Client: The target is a winged helix-turn-helix domain-containing protein from Burkholderia: MIQIGTLSVDFEQRDIRRQGASLRIGARALDILEVLHRASGSVVSKDDIMDAVWPGLIVEENRLQVHVATLRKALGTSRDLIKTVPGRGYLLVACASPGHRLDQ

The starting nanobody, numbered sequentially like the target, is: QVQLQESGGGLVQPGGSLRLSCTASESYEDIIWNGWYRQISGKERELVARINTRRGRTDYSDSVKGRFTITRDNTKNTVYLQMNSLKRGDTAVYYCNALLRVEGRLDQIWGQGTQVTVSS

Folding the sequences together gives this model.
């Protein structure tokens, strides 16, 4: 489990929790969160996110926006950790939380 | 079990150039991006450059734009970082990485790191 704002996330087990309670945010939203997390705070373009999450598919960009909104709602008071960078894409703030870079 | 092998680091004077290479141990078709990150001593690892494998789109951190160039040679499974006009502040361990999809899951792999030291 790693901590992303208010969420405890296990990407391998695909388990996401808030204060111990399981959340269901959908497989695509979790994939998006993982892509942003693995970019280590760098901006990820919309095209790169879509290539990673919907490989080989043609998907409308508003699909990405809907899932980002779901992630922000799940983050609650920590929603600002996912930033929209106009004209560029999205990033997840790389915070100094335990396990973020230390002992992987 | 793709592995990444970095090379090309070393000691260079300010204003000098180095070319880093990162070779994958085998061809892998589902790489979404290759990237170079660096860790300056006492600081968090930061993106230097990234290249999307399908689209060829590149991204650079502001601190290296105009000085560094990332390229990929698909025939050799190798990504390069050409570093020009090096400054003392570029001293760091440089890591290559790849984001890939394996059997429907995202996976990230890292090289071992190569030291770049800019000093007179």
């Amino acid at each position: 489990m790693i901590q992303i704002g208010t969420l405890s996330v296990d990407f391998e087990q695909r388990d996401i929790r808030r204060q111990g309670a399981s959340l269901r945010i959908g497989a695509r939203a979790l994939d998006i969160l993982e892509v942003l997390h693995r970019a280590s705070g760098s901006v990820v373009s919309k095209d790169d996110i879509m290539d990673a999450v919907w490989p080989g598919l043609i998907v409308e960009e508003n699909r990405l926006q809907v899932h980002v909104a779901t992630l922000r709602k799940a983050l609650g008071t920590s929603r600002d950790l996912i930033k929209t960078v106009p004209g560029r894409g999205y990033l997840l703030v790389a915070c100094a939380s335990p396990g973020h870079r230390l002992d992987q | 079990q793709v592995q990444l092998q970095e090379s090309g680091g070393g000691l260079v004077q300010p204003g000098g150039s180095l070319r880093l290479s990162c070779t994958a141990s085998e061809s892998y078709e589902d790489i979404i991006w290759n990237g170079w990150y660096r860790q300056i001593s006492g600081k968090e690892r930061e993106l230097v450059a990234r290249i999307n494998t399908r689209r060829g789109r590149t991204d650079y951190s502001d601190s290296v734009k105009g000085r560094f160039t990332i390229t990929r040679d698909n025939t050799k499974n190798t990504v390069y970082l050409q570093m020009n006009s090096l400054k003392r502040g570029d001293t760091a361990v440089y890591y290559c990485n790849a984001l890939l999809r394996v059997e429907g899951r995202l996976d990230q792999i890292w090289g071992q790191g190569t030291q770049v030291t800019v000093s007179s």

Consultant: All structures and binding effects here are model predictions, and experiments might show something different.

Client: The first round tries Arg57Glu and Arg101Glu. What happens?

Consultant: The calculation strongly disfavors them, finding no reliable binding mode. In CDR3, Arg101 salt-bridges to target Asp31, hydrogen-bonds to the Ala52 backbone and rests against Pro55. Glutamate would face a like charge, plausibly outweighing any relief from removing binder Arg57's positive charge near target Arg88.

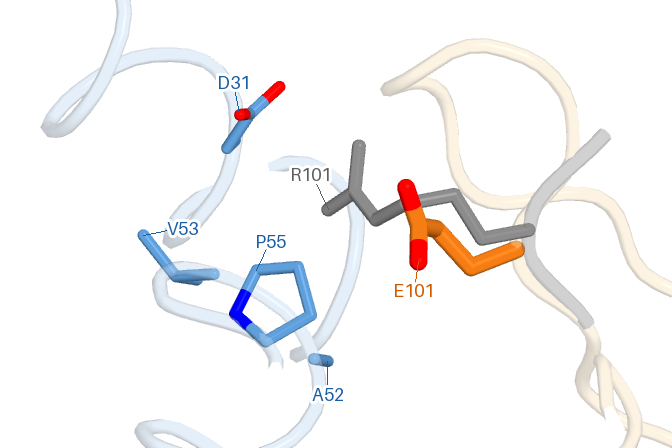
Arg101Glu overlaid on the earlier pose near Asp31, Ala52 and Pro55, with the old side chain gray, the new orange and target residues blue. In every panel, a dashed line is a polar contact in that particular model; the text counts only contacts that most of the models share.

Client: What about Arg50His, Arg55Tyr and Arg101Leu?

Consultant: These are heavily disfavored, and the placement becomes uncertain. Besides Arg101, they remove two CDR2 arginines: Arg50, which hydrogen-bonds to target Ser42 and the Val43 backbone, and Arg55, which pairs with target Asp47 and Asp51.

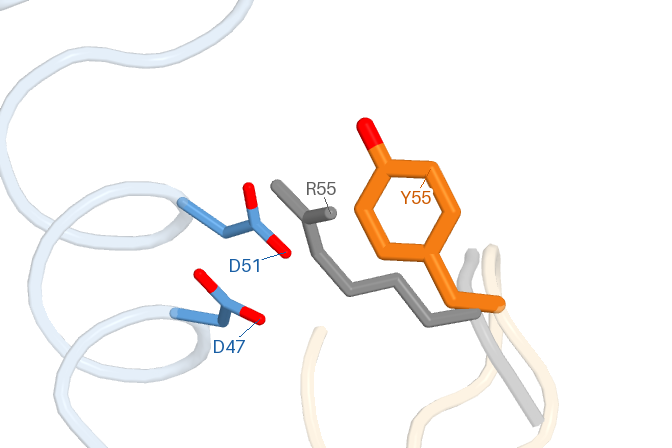
Arg55Tyr overlaid on the earlier pose, beside target Asp47 and Asp51.

Client: And Ile32Val, Arg50His and Arg105Phe?

Consultant: The calculation strongly disfavors this set, leaving the complex unsettled. Ile32 in CDR1 lies against target Ala52, while Arg105 only grazes target Phe11 and Glu12. Histidine may be too short for Arg50's hydrogen bonds, though it is not tested alone.

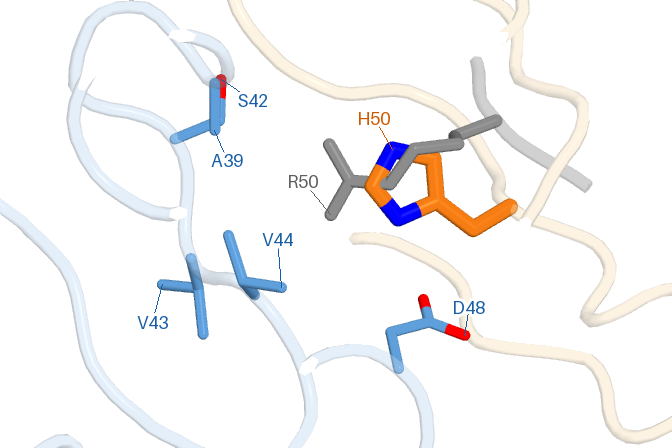
Arg50His with target Ala39, Ser42 and Val43.

Client: Next come Leu99Phe and Gly104Asp, both in CDR3.

Consultant: The calculation favors them, and they enter the working design. Leu99 only brushes target Arg38, whereas the larger phenylalanine covers Glu34, Val35 and Arg38 on that helix. Position 104 makes no lasting contact either way, so the ring is the likelier cause. Binder Trp33 also gains packing against target Arg38, and binder Asp59 no longer sits near the like-charged target Asp48.

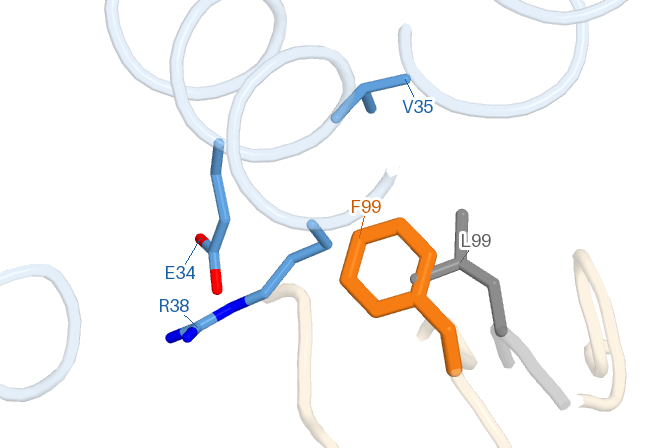
Leu99Phe with target Glu34, Val35 and Arg38.

Client: How do Arg50Met, Arg54His and Gln108Glu fare?

Consultant: They are strongly disfavored, with no dependable docking. Methionine cannot reproduce Arg50's hydrogen bonds, now to target Ala39 and Ser42, and histidine is a poor substitute in Arg54's salt bridge to target Asp51. Gln108 leans on target Arg38, but any charge attraction from glutamate fails to rescue the set.

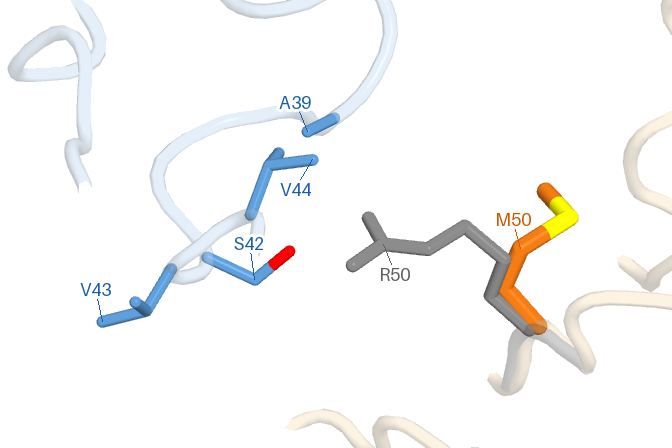
Arg50Met overlaid on the earlier pose, near target Ala39 and Ser42.

Client: What of Arg57Leu, Phe99Leu and Arg105Gln?

Consultant: The calculation disfavors them sharply and cannot place the binder reliably. They remove the ring at 99 along with Arg57, which now bonds to target Ser45 and Asp48, and Arg105, which now reaches the target Glu12 backbone.

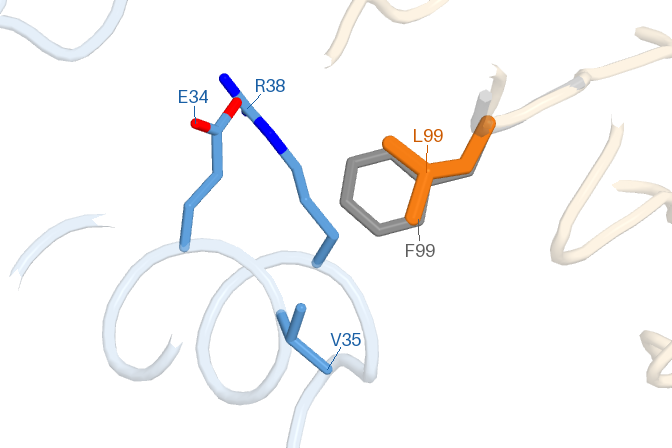
Phe99Leu overlaid on the earlier pose, by target Glu34, Val35 and Arg38.

Client: Suppose we take Arg54Tyr, Arg55His and Arg105Glu.

Consultant: That is heavily disfavored, with no convincing complex. Arg54 and Arg55 both salt-bridge to target Asp51, so replacing them together probably leaves this acidic patch without a positive partner.

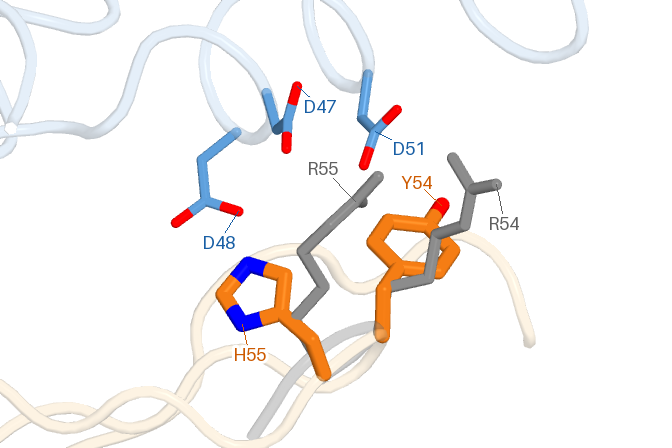
Arg54Tyr and Arg55His overlaid on the earlier pose, facing target Asp47, Asp48 and Asp51.

Client: And Arg55Lys, Arg57Thr and Arg101Asn?

Consultant: These are strongly disfavored, and the orientation is unresolved. Lysine keeps the charge at 55, but the other edits give up salt bridges to target Asp48 and Asp31. This round cannot separate their effects.

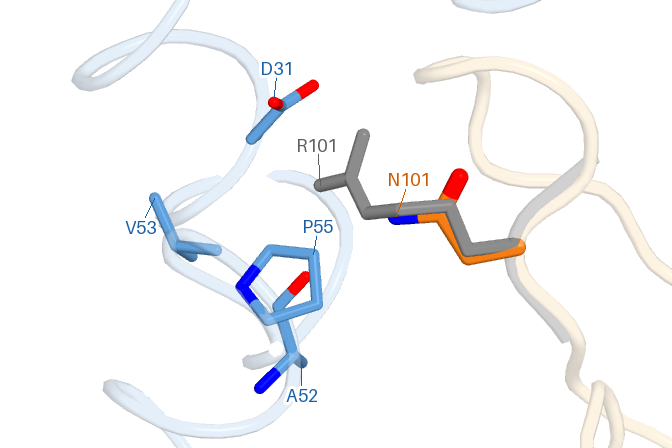
Arg101Asn overlaid on the earlier pose, near target Asp31, Ala52 and Pro55.

Client: What do Arg50Lys, Phe99Tyr and Gln108Ala do?

Consultant: The calculation strongly disfavors them, yielding no trustworthy arrangement. Lysine offers fewer hydrogen-bonding options than Arg50, tyrosine adds a hydroxyl to a ring packed against target Val35, and alanine likely loses Gln108's contact with target Arg38. Any of these could matter.

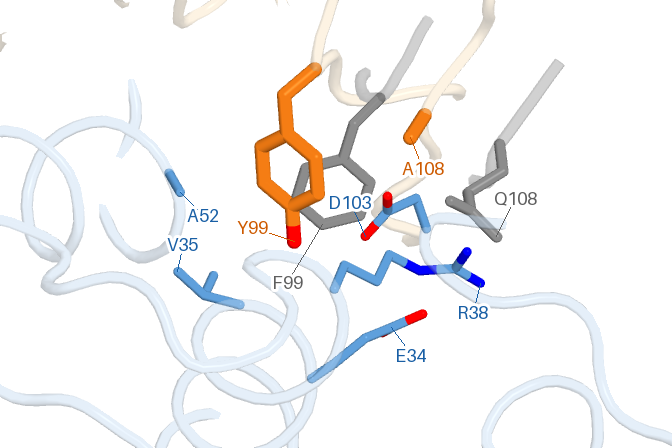
Phe99Tyr and Gln108Ala with target Glu34, Val35 and Arg38.

Client: How about Asn52Thr and Glu103Gly?

Consultant: This pair is strongly favored and joins the working design. Binder residue 52 trades a hydrogen bond to target Asp48 for packing against it, while binder position 103 has no stable contact before or after. Threonine may fit better, and shedding a negative charge may suit an acidic surface, but the contacts do not explain so large a gain.

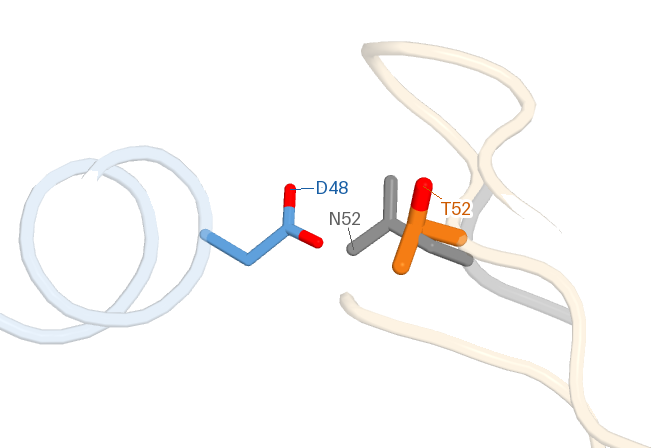
Asn52Thr beside target Asp48.

Client: Then Arg55Ser with Asp104Gly?

Consultant: The calculation is essentially indifferent, and the working design stays. Serine gives up packing on target Asp47 and the salt bridge to Asp51, but hydrogen-bonds to Asp48. Position 104 still has no steady partner. Arg55 therefore seems replaceable here, although the two edits could offset each other.

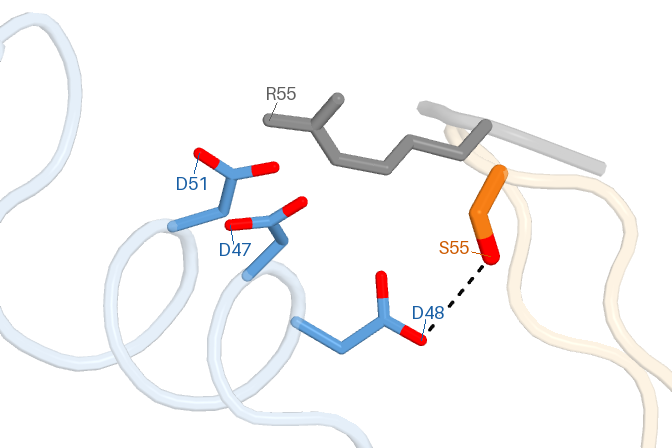
Arg55Ser among target Asp47, Asp48 and Asp51.

Client: What follows from Arg50Asp, Arg55His and Arg101Glu?

Consultant: They are heavily disfavored, and no clear binding mode emerges. Three arginines in contact with the target disappear and two acids arrive, one where Arg101 meets target Asp31. Charge repulsion is a reasonable suspicion.

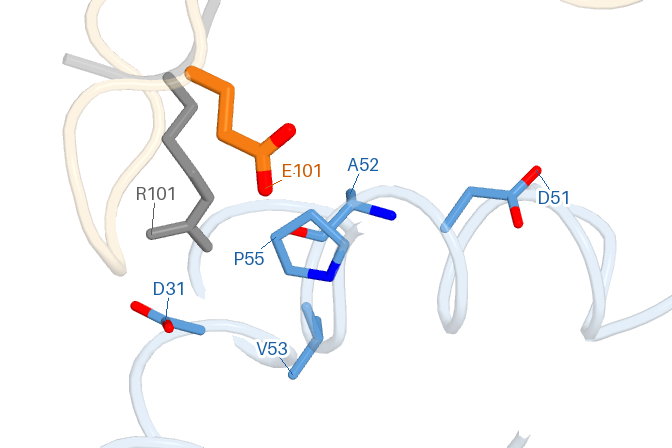
Arg101Glu overlaid on the earlier pose, near target Asp31, Asp51 and Ala52.

Client: And Trp33Tyr with Arg101Trp?

Consultant: The calculation strongly disfavors the pair, leaving the docking in doubt. Trp33 in CDR1 spans target Val35, Arg38, Ala39 and Val44, a patch tyrosine may cover less fully. Tryptophan at 101 cannot form the salt bridge to target Asp31.

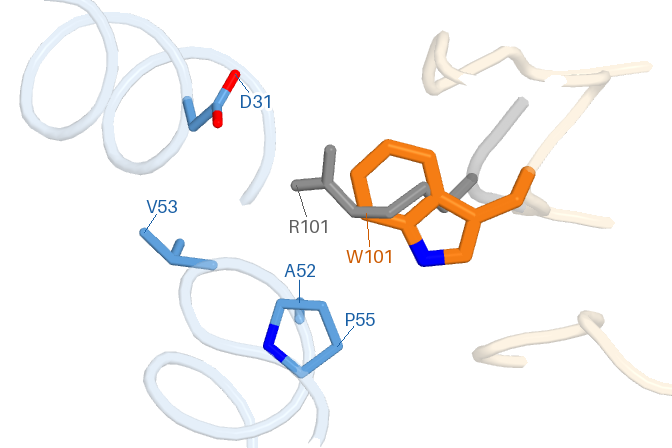
Arg101Trp overlaid on the earlier pose, by target Asp31, Ala52 and Pro55.

Client: What about Arg50Ile and Arg57Val?

Consultant: They are strongly disfavored. Isoleucine touches target Ala39 but loses the hydrogen bonds to Ser42 and the Val43 backbone. Valine loses target Ser45 and Asp48 and gains nothing. These polar sites seem poorly served by hydrocarbon side chains.

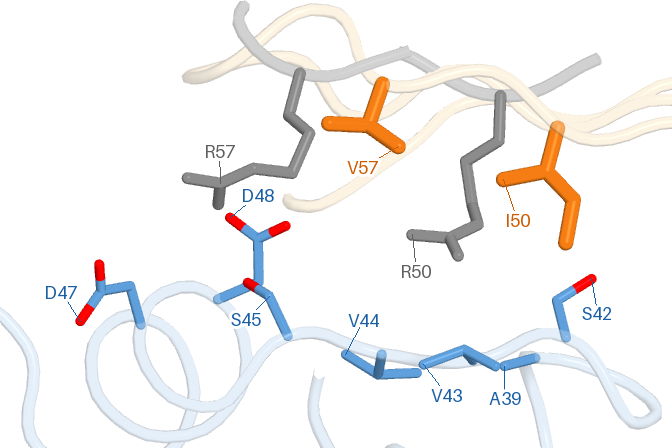
Arg50Ile and Arg57Val with target Ala39, Ser42, Val43, Ser45 and Asp48.

Client: Next are Asp30Gly, Thr53Ala and Arg57Thr.

Consultant: The calculation favors these, and all three pass into the working design. Thr57 hydrogen-bonds to target Asp48, replacing arginine's salt bridge with a bond valine could not make. Contact with target Ser45 goes, as does binder Arg50's bond to the target Val43 backbone. Positions 30 and 53 have no steady contacts, so the source of the gain is unclear.

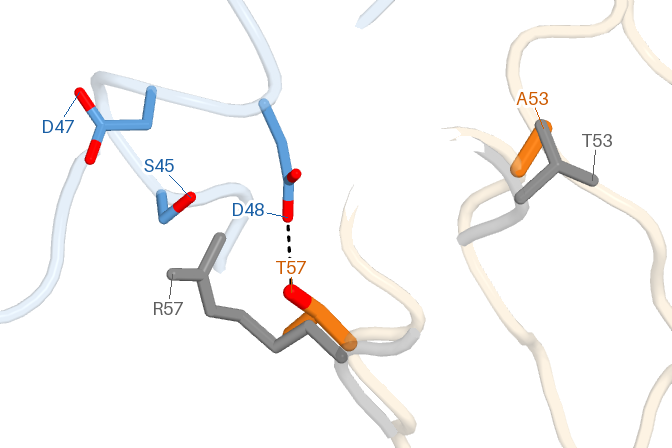
Arg57Thr and Thr53Ala near target Ser45, Asp47 and Asp48.

Client: How do Trp33Tyr and Phe99Tyr compare?

Consultant: They are heavily disfavored, with no secure placement. Both original rings press on target Val35 and Arg38. Shrinking one and adding hydroxyls to both may spoil that shared packing.

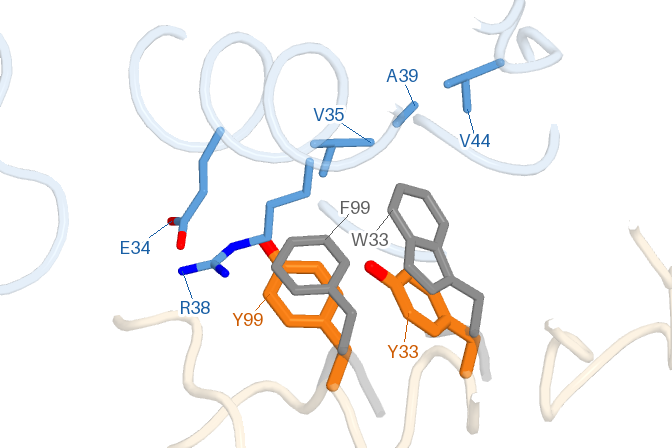
Trp33Tyr and Phe99Tyr with target Glu34, Val35, Arg38 and Ala39.

Client: And Trp33Asp with Leu106Gly?

Consultant: The calculation strongly disfavors them and settles on no clear complex. Aspartate puts a small charged group where tryptophan covers target Val35 and Ala39, while glycine removes the CDR3 side chain lying against target Asp31 and Glu34.

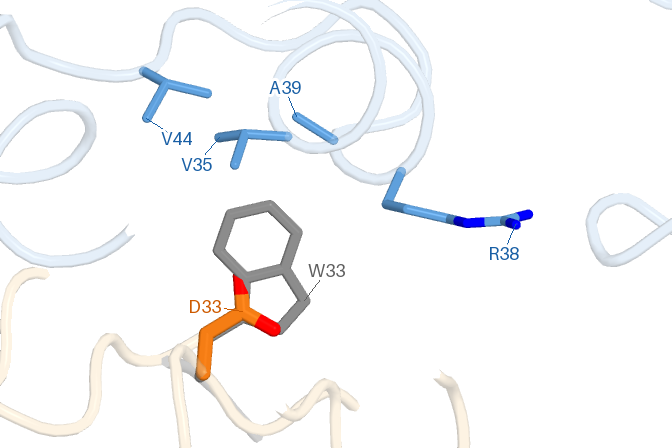
Trp33Asp overlaid on the earlier pose, near target Val35, Arg38 and Ala39.

Client: What about Arg101Asn and Arg105Asn?

Consultant: These are strongly disfavored. Asn101 keeps the hydrogen bond to the target Ala52 backbone and avoids arginine's like-charge approach to target Arg28, but loses Asp31 and Pro55. Position 105 only skims target Arg14 either way, so the losses at 101 probably dominate, though binder Thr57 also loses its bond to target Asp48.

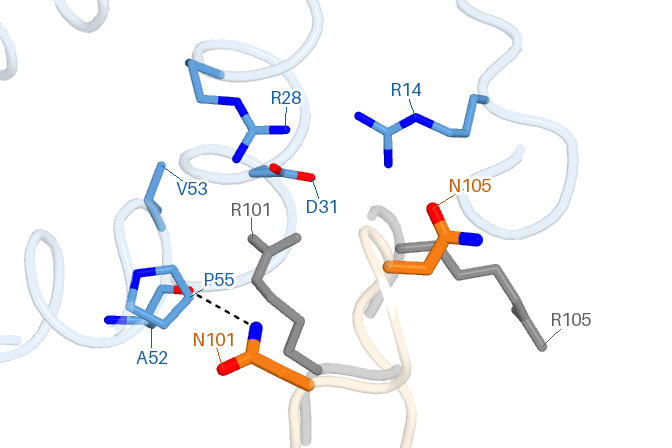
Arg101Asn and Arg105Asn with target Arg14, Arg28, Asp31, Ala52 and Pro55.

Client: And Ile32Phe with Arg55His?

Consultant: The calculation disfavors them by a wide margin. Phe32 adds target Asp51 to its contact with Ala52, but His55 loses the salt bridges to target Asp47 and Asp51, and binder Thr57 lets go of target Asp48. Unlike serine earlier, histidine makes no compensating hydrogen bond, though the bulkier Phe32 could also be responsible.

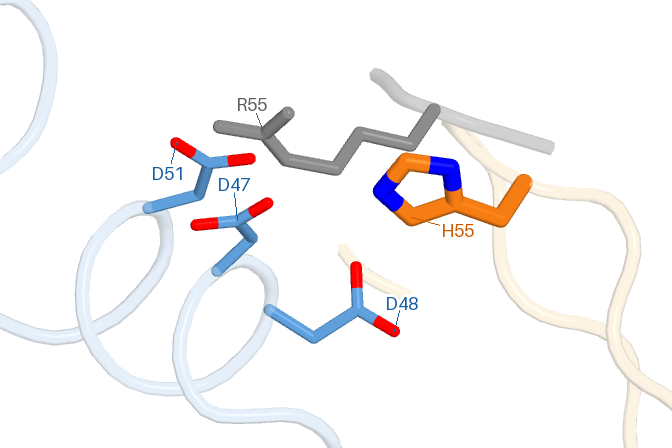
Arg55His with target Asp47, Asp48 and Asp51.

Client: Which design comes out best overall?

Consultant: The one carrying Asp30Gly, Asn52Thr, Thr53Ala, Arg57Thr, Leu99Phe, Glu103Gly and Gly104Asp. It is strongly favored over the start, with a confidently predicted interface: QVQLQESGGGLVQPGGSLRLSCTASESYEGIIWNGWYRQISGKERELVARITARRGTTDYSDSVKGRFTITRDNTKNTVYLQMNSLKRGDTAVYYCNAFLRVGDRLDQIWGQGTQVTVSS

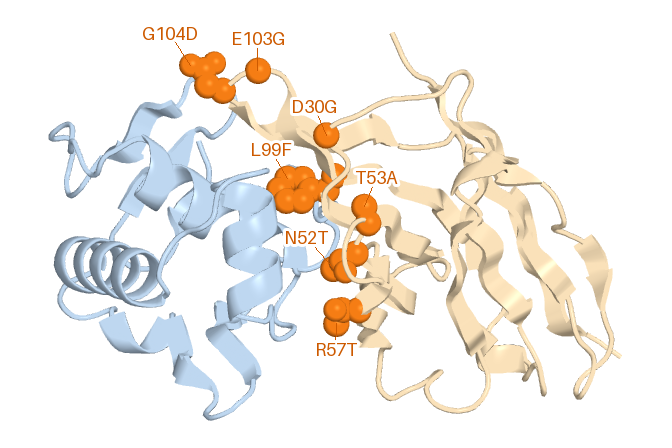
The whole final complex, target pale blue and binder pale orange, with side chains that differ from the start as orange spheres.

Client: So what does this target want from a binder?

Consultant: The predictions favor large rings, Trp33 and Phe99, over the target helix bearing Glu34, Val35, Arg38 and Ala39, with binder Leu106 and Gln108 packing alongside. They favor long, positive side chains: Arg101 for target Asp31, Arg54 for target Asp51, and Arg50 for hydrogen bonding to target Ser42. Threonines at binder positions 52 and 57 suit target Asp48. Binder Arg55 serves target Asp47 and Asp51, although serine appears tolerable.

They argue against replacing Arg50, Arg101 or either ring, even with tyrosine for the rings, and against histidine at 55 or purely hydrophobic residues at 57. Since every round combines edits, these preferences for individual positions remain inferences.